# A two-helix interface on a Comamonas phage tail assembly protein

The surface in question belongs to a phage tail assembly protein from Comamonas. It is a largely nonpolar stretch of helices and loops, rich in leucine and bordered by an arginine and several aspartates. A 66-residue minibinder covers it with two helices. All structures and outcomes here are computed, reflecting a model's picture of the interface rather than an experiment.

Target sequence: MSNKTVENNDNSKSVTLDTPLTLPSGTVITTVIVRKPSAGALRGLALSDLLRLQTDAIQTILPRVTEPMIVKQEVQNLDPADLVQLGTAVSSFLLPKADRADFQSE

Starting binder sequence: MERRRRRRARRILRTLEAYLDAVMAYFGDDALEDVEYNMRGALEEAGVPYSDIRRLIRRVRRRHAR

Structure prediction before any mutation:
């Protein structure tokens, strides 16, 4: 097995698209970098909506956190599988780290 | 069945399972149900059978129950 485990959860995650995306320049991309949302990128959005993967919230934040930028028009045309992948990637940054034991609610 | 559809579904379920484990651990069963509700349409359009979605939810739920 030559595939390396990619650890992208510091500030960005790499997402491989099921359906390649053609940019206005004519360049076809198959990989999108999803960046950890800044406070500015989250403005106007409820964290609970993103955590629950509400489609409207995901589609609103994606142009703010993708490189190359997936603009509104391209977001509307995303393959459903890619919408799920990109949505989970961005929303996972809003979760506490899975291997920290200090998150408890009382 | 179509190889592309099967490969797509497997990838989606693997990604979603990791996410749902965290959602269940930190926010509980109600949030888990909400994710399923919000994503069901996209998942089915992507080729993920609803029975597989339900099995995934049950597996996550069982992993976090006593």
């Amino acid at each position: 097995m030559s595939n390396k485990t990619v650890e992208n959860n510091d500030n960005s995650k790499s997402v491989t698209l099921d359906t390649p995306l053609t940019l206005p320049s004519g360049t076809v991309i198959t990989t999108v970098i999803v960046r950890k949302p800044s406070a500015g990128a989250l403005r106007g959005l409820a964290l609970s909506d993103l955590l629950r993967l509400q489609t409207d919230a995901i589609q609103t934040i994606l142009p703010r956190v993708t490189e190359p930028m997936i603009v509104k028009q391209e977001v509307q045309n995303l393959d459903p599988a890619d919408l799920v992948q990109l949505g989970t990637a961005v929303s996972s940054f809003l979760l506490p780290k899975a291997d920290r034991a200090d998150f408890q609610s009382e | 069945m179509e190889r592309r559809r099967r490969r797509r579904a497997r990838r989606i379920l693997r990604t979603l399972e990791a996410y749902l484990d965290a959602v269940m651990a930190y926010f509980g069963d109600d949030a888990l149900e909400d994710v399923e509700y919000n994503m069901r349409g996209a998942l089915e359009e992507a080729g993920v059978p609803y029975s597989d979605i339900r099995r995934l939810i049950r597996r996550v739920r069982r992993r976090h129950a006593r």

On the binder's first helix, Y19 lies among target L53, T88, S91, S92 and L95 and hydrogen-bonds to the backbone of target L51, while R8 and R11 pair with target aspartates. The second helix runs from target R52 to P80 and A81. Each round mutates the incumbent, the best binder so far.

## Round 1: L16S and M39H

The L16S/M39H variant, set against the starting design, is predicted to be a much weaker binder. Binder M39 originally rests against target L53 and V84, and binder L16 grazes target L53 and T88. The variant cannot be placed reliably, perhaps because both mutations bring polar groups to a greasy patch. The starting design stays.

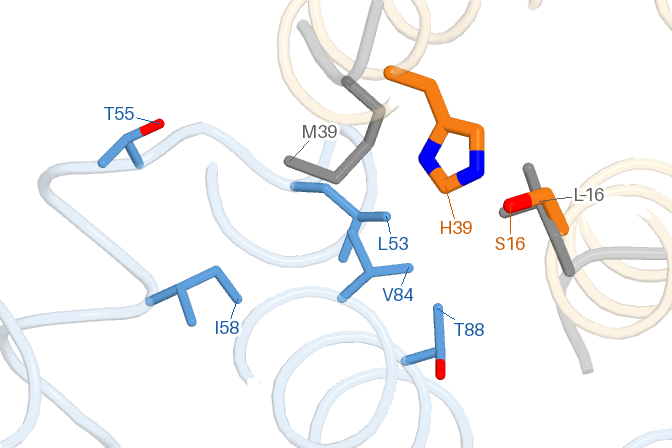
L16S and M39H near target L53, V84 and T88, with old side chains gray, new ones orange and target residues blue. The close-ups each come from a single predicted structure, whose polar contacts are dashed; the text goes by what most predictions agree on, which may be fewer bonds.

## Round 2: R11N and E45K

The R11N/E45K variant should bind about as well as the incumbent. Binder position 11 gives up its salt bridge to target D18, while position 45 touches target P80 with either charge. Neither original charge appears essential, and the incumbent stays.

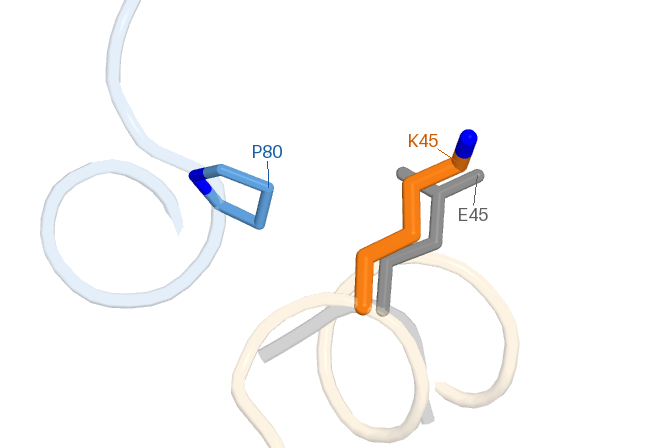
E45K beside target P80.

## Round 3: R11Q and A42R

Relative to the incumbent, R11Q with A42R weakens the predicted association. The bridge to target D18 goes again, and binder position 42 trades light contact with target P80 and V84 for contact with L83. Since losing that bridge was tolerated before, a charged arginine on nonpolar surface is the likelier cause. Neither is kept.

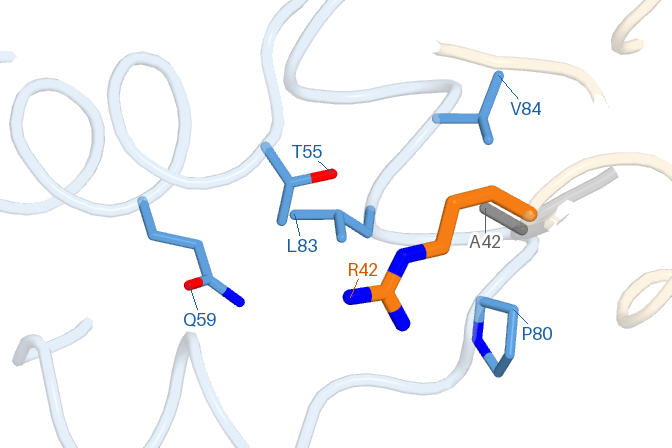
A42R near target P80, L83 and V84.

## Round 4: V23L and A42L

The binder with V23L and A42L is a stronger predicted hit than the incumbent. Binder L23 settles against target L51, which valine only brushed, and binder L42 covers target P80, L83 and V84, largely beyond alanine's reach. Longer nonpolar side chains plausibly fill gaps, though their shares cannot be separated. Both are carried forward.

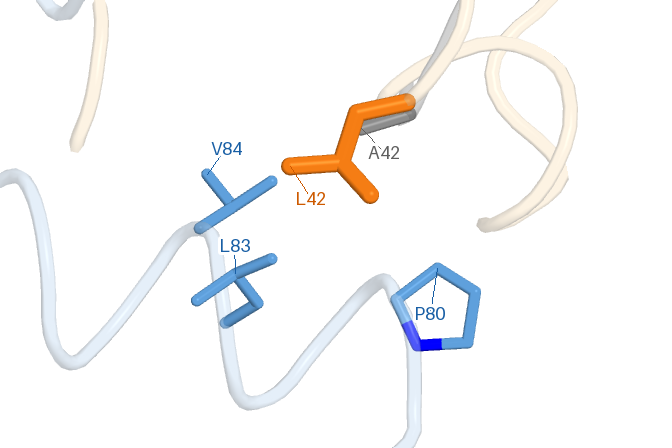
A42L with target P80, L83 and V84.

## Round 5: L23T and A46R

For L23T with A46R, the computed result is a large loss of binding. Binder position 23 leaves target L51 for L95. Binder R46 forms a salt bridge with target D79 but abandons alanine's close fit against P80 and A81. The new ion pair apparently cannot repay the lost packing, and the incumbent holds.

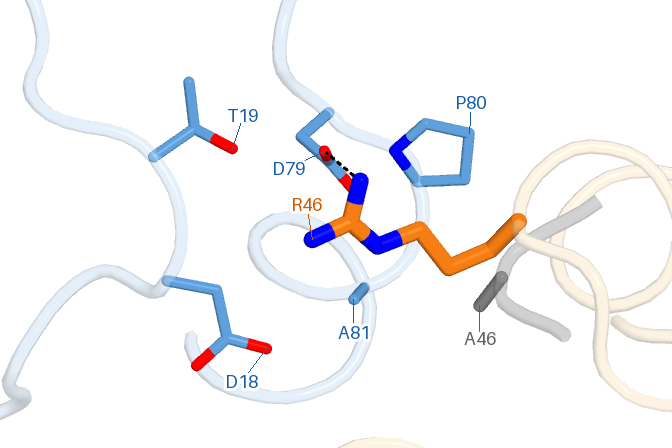
A46R near target D79, P80 and A81.

## Round 6: Y26F and L42V

With Y26F and L42V in place, predicted binding is about the same. Binder position 26 meets target P96 without its hydroxyl, and binder V42 retains target P80 and L83 while releasing V84. Both trims seem tolerable, but neither is adopted.

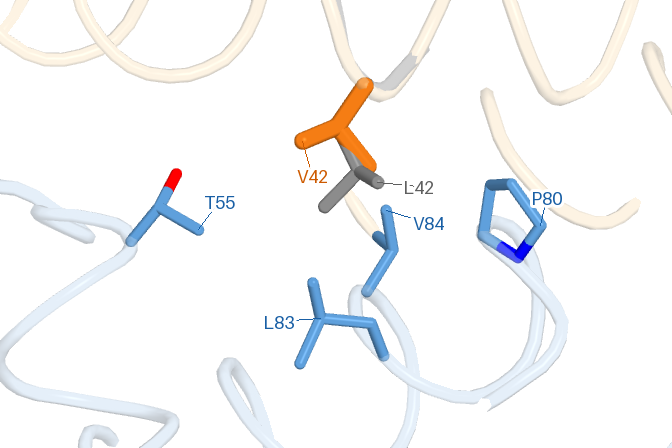
L42V near target P80, L83 and V84.

## Round 7: Y26M and E45R

The Y26M/E45R variant is modelled as the incumbent's equal. Binder M26 still lies against target P96, and binder R45 against target P80. These prolines seem to require neither an aromatic partner nor a particular charge. The incumbent remains.

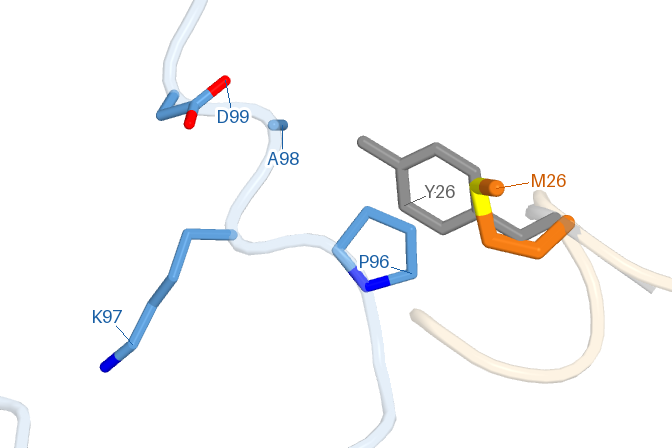
Y26M near target P96 and D99.

## Round 8: R11L and T15N

The R11L/T15N variant should bind more tightly than the incumbent. Binder position 11 exchanges its bridge to target D18 for contact with Q104 and E106. Binder position 15, formerly just skimming target T88, now meets F103 and Q104 and hydrogen-bonds to the latter's backbone. Together they appear to secure the target's C-terminal tail, and both are retained.

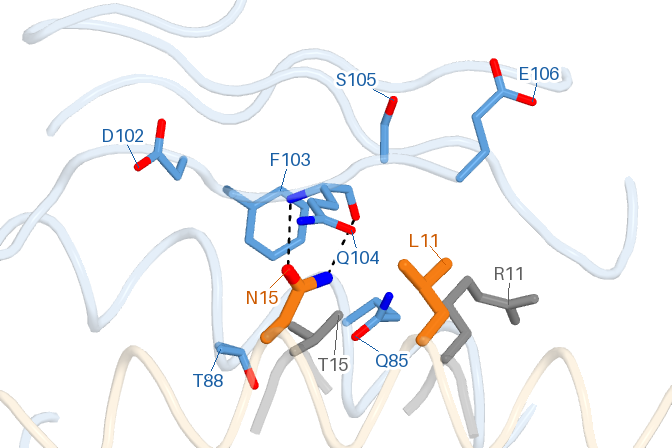
R11L and T15N with target F103, Q104 and E106.

## Round 9: N15Y and N38H

Compared with the incumbent, N15Y with N38H sharply weakens the predicted association. Binder Y15 leaves the target's tail for Q85. Binder H38 stays near target R52 and Q54 but loses the hydrogen bond to the R52 backbone. Bulky rings probably cannot reproduce the way each compact amide meets the target's main chain. Both asparagines stay.

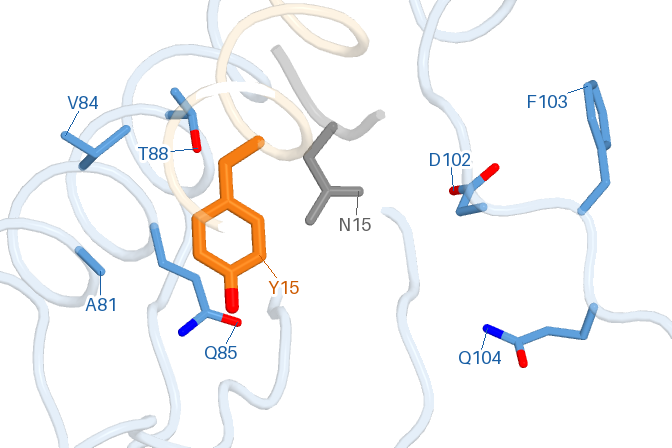
N15Y near target Q85, F103 and Q104.

## Round 10: F27Y and L43I

The binder with F27Y and L43I is a weaker predicted hit. Binder position 27 keeps its contacts with target L51 and L95, but position 43 loses its hold on target V84, and binder N15 parts from target F103. Isoleucine's earlier branching may fit poorly, although the added hydroxyl could also contribute. The pair is dropped.

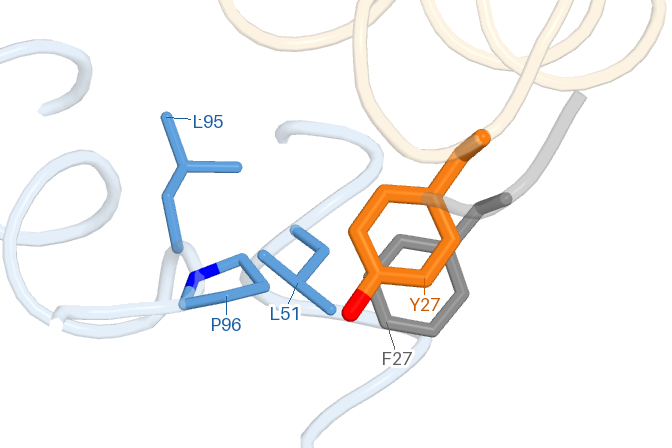
F27Y beside target L51 and L95.

## Round 11: R8W and V35S

For R8W with V35S, the result is a predicted loss relative to the incumbent. Binder W8 lies along target T16, L17 and D18, without arginine's bridges to D18 and D79. Binder S35 gains a hydrogen bond to the target R52 backbone but lets go of L53. Lost charge pairing and lost nonpolar cover could each matter, and neither mutation is kept.

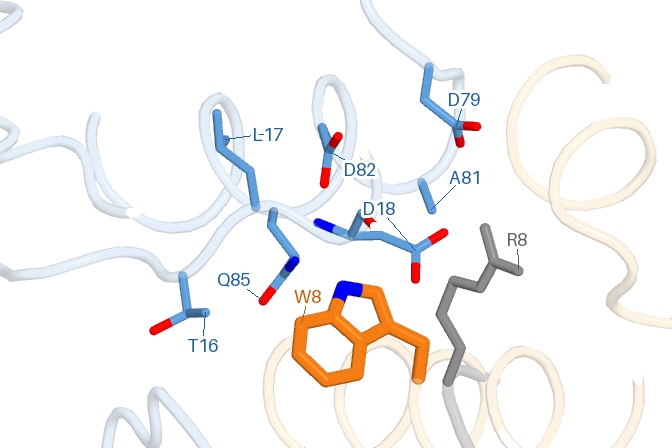
R8W near target T16, L17, D18 and D79.

## Round 12: Y26H and L42H

With Y26H and L42H in place, computed binding matches the incumbent's. Binder H26 preserves tyrosine's contact with target P96 and its hydrogen bond to D99. Binder H42 gives up target P80 and V84 but keeps L83 and hydrogen-bonds to T55, which may compensate. The incumbent is unchanged.

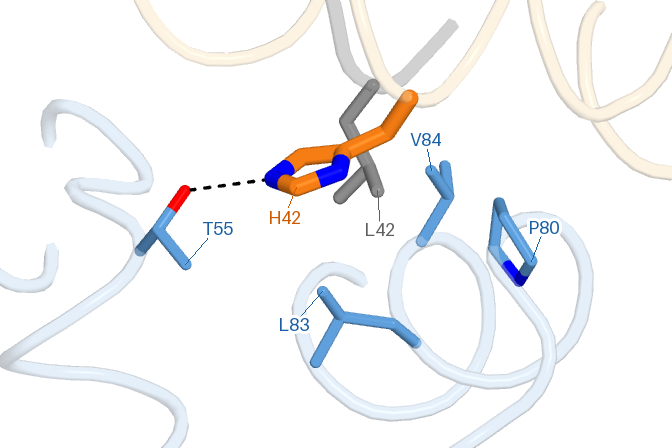
L42H near target T55 and L83.

## Round 13: I12V and A46Q

The I12V/A46Q variant is predicted to be a far weaker binder. Binder V12 keeps isoleucine's partners, target A81, V84 and Q85, whereas binder Q46 loses target P80. Binder L23 and L43 also slip from target L51 and V84. Crowding at position 46 would fit both this result and the earlier arginine, though neither was tested alone. The incumbent stands.

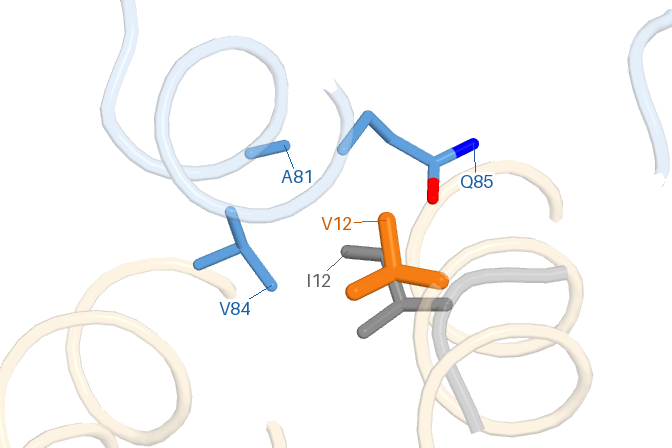
I12V with target A81, V84 and Q85.

## Round 14: R8E and D34L

The R8E/D34L variant should bind much less tightly than the incumbent. Binder position 8 loses its salt bridges and places a negative charge near target D18 and D82. Binder L34 still touches target R52 but cannot pair with its charge. Repulsion and lost attraction probably add up, and both mutations are discarded.

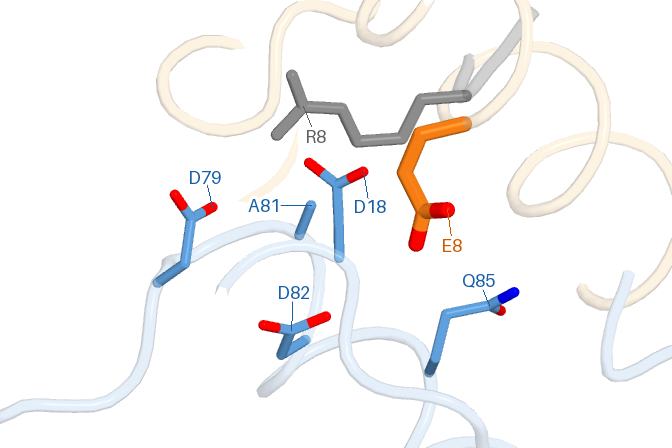
R8E near target D18, D79 and D82.

## Round 15: R14N and Y26R

Relative to the incumbent, R14N with Y26R leaves the predicted association about the same. Binder position 14 loosens its contact with target Q104. Binder R26 stays against target P96 and replaces the hydrogen bond to D99 with a salt bridge. This edge again looks permissive, and the incumbent continues.

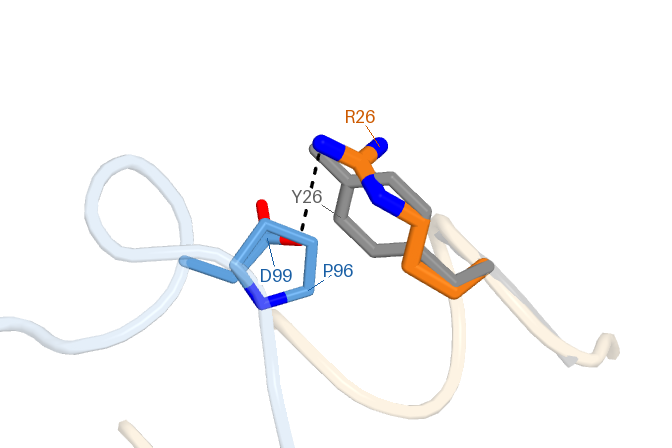
Y26R with target P96 and D99.

## Round 16: I12D and R14K

The binder with I12D and R14K is a weaker predicted hit. Binder D12 replaces nonpolar contact with target A81, V84 and Q85 by a backbone hydrogen bond with Q85, while binder K14 drifts off target Q104. Binder R8 also loses target D18. Since position 14 tolerated asparagine, the aspartate is the likelier culprit. Neither is retained.

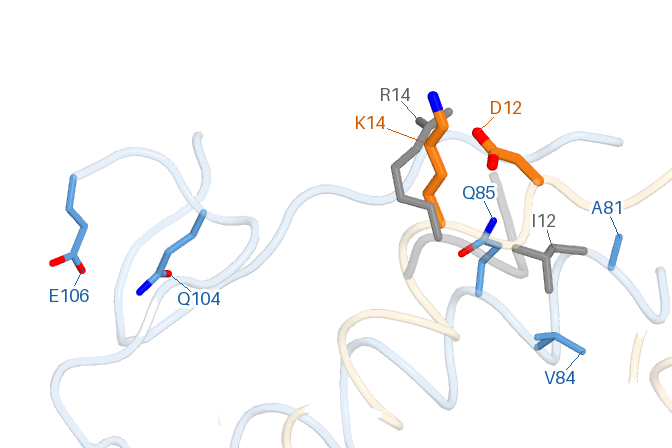
I12D and R14K near target A81, V84, Q85 and Q104.

## Round 17: A22G and F27Q

For A22G with F27Q, the computed result is a gain in binding. Binder position 22 draws back from target D99. Binder Q27 trades the ring's contact with target L51 and L95 for a hydrogen bond to R52. Meanwhile binder L23 reaches target L95, and binder R14 bonds to the target D102 backbone. Reduced bulk may let the helix settle differently, though the contacts do not single out a cause. Both are carried forward.

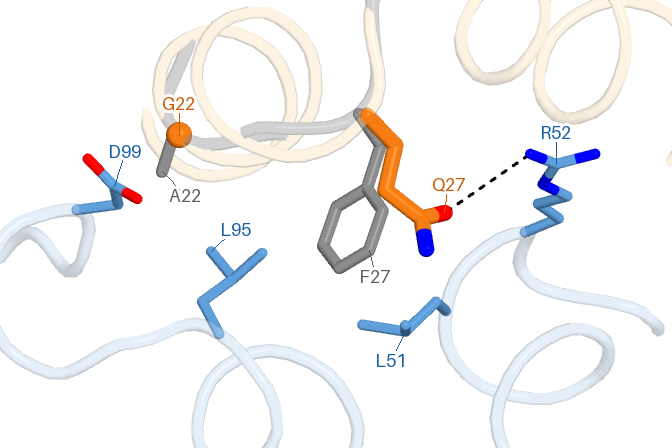
A22G and F27Q near target L51, R52, L95 and D99.

## Round 18: R8K and A25L

With R8K and A25L in place, binding is expected to be about the same. Binder K8 bridges to target D82 instead of D18 and D79, and hydrogen-bonds to the target T16 backbone. Binder L25 leans on target D99, which alanine scarcely reached. Either positive side chain seems to suit the acidic cluster, and the incumbent stays.

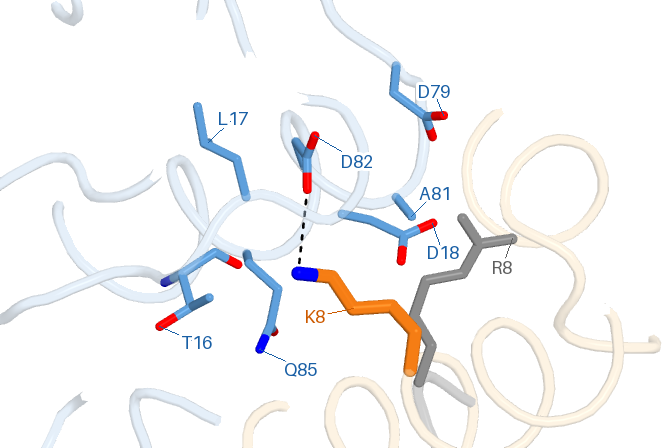
R8K near target T16, D18, D79 and D82.

## Round 19: A31W and M39E

The A31W/M39E variant, set against the incumbent, is a weaker predicted binder. Binder W31 extends alanine's contact with target R52 to S48 and L51, but binder E39 loses target V84 and holds a charge against L53. As with histidine earlier, polarity at position 39 may be the problem. Both are set aside.

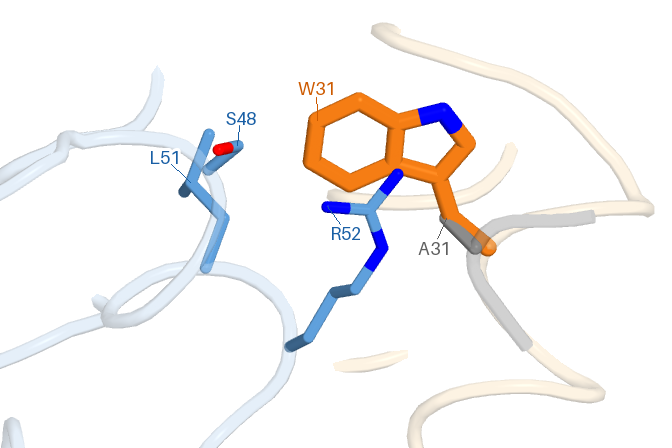
A31W near target S48, L51 and R52.

## What the target wants from a binder

The best design comes from round 17 and carries R11L, T15N, A22G, V23L, F27Q and A42L. Its interface is modelled with confidence, and it is predicted to bind far better than the starting design.

Final binder sequence: MERRRRRRARLILRNLEAYLDGLMAYQGDDALEDVEYNMRGLLEEAGVPYSDIRRLIRRVRRRHAR

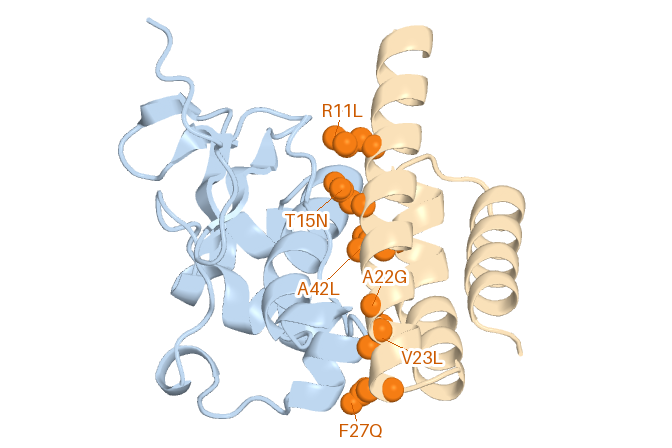
The final complex, with the target pale blue, the binder pale orange and side chains that differ from the start as orange spheres.

The predictions favor a nonpolar center: binder I12, L23, V35, M39, L42 and L43 over target L51, L53, L95 and the helix from P80 to Q85. Binder Y19 sits centrally but was never varied. Around this center, they favor a positive charge at binder position 8 facing the target's aspartates, L11 and N15 along its tail, and Q27, D34 and N38 as polar partners for target R52. Small residues suit binder positions 22 and 46, while positions 26 and 45 accept varied chemistry, and 42 also tolerates valine or histidine.

Because mutations came in pairs, individual assignments remain inferences. With that reservation, the predictions argue against acids at binder positions 8 and 12, polar residues at 39, arginine at 42, rings in place of the asparagines at 15 and 38, and long side chains at 46, even when they offer a salt bridge.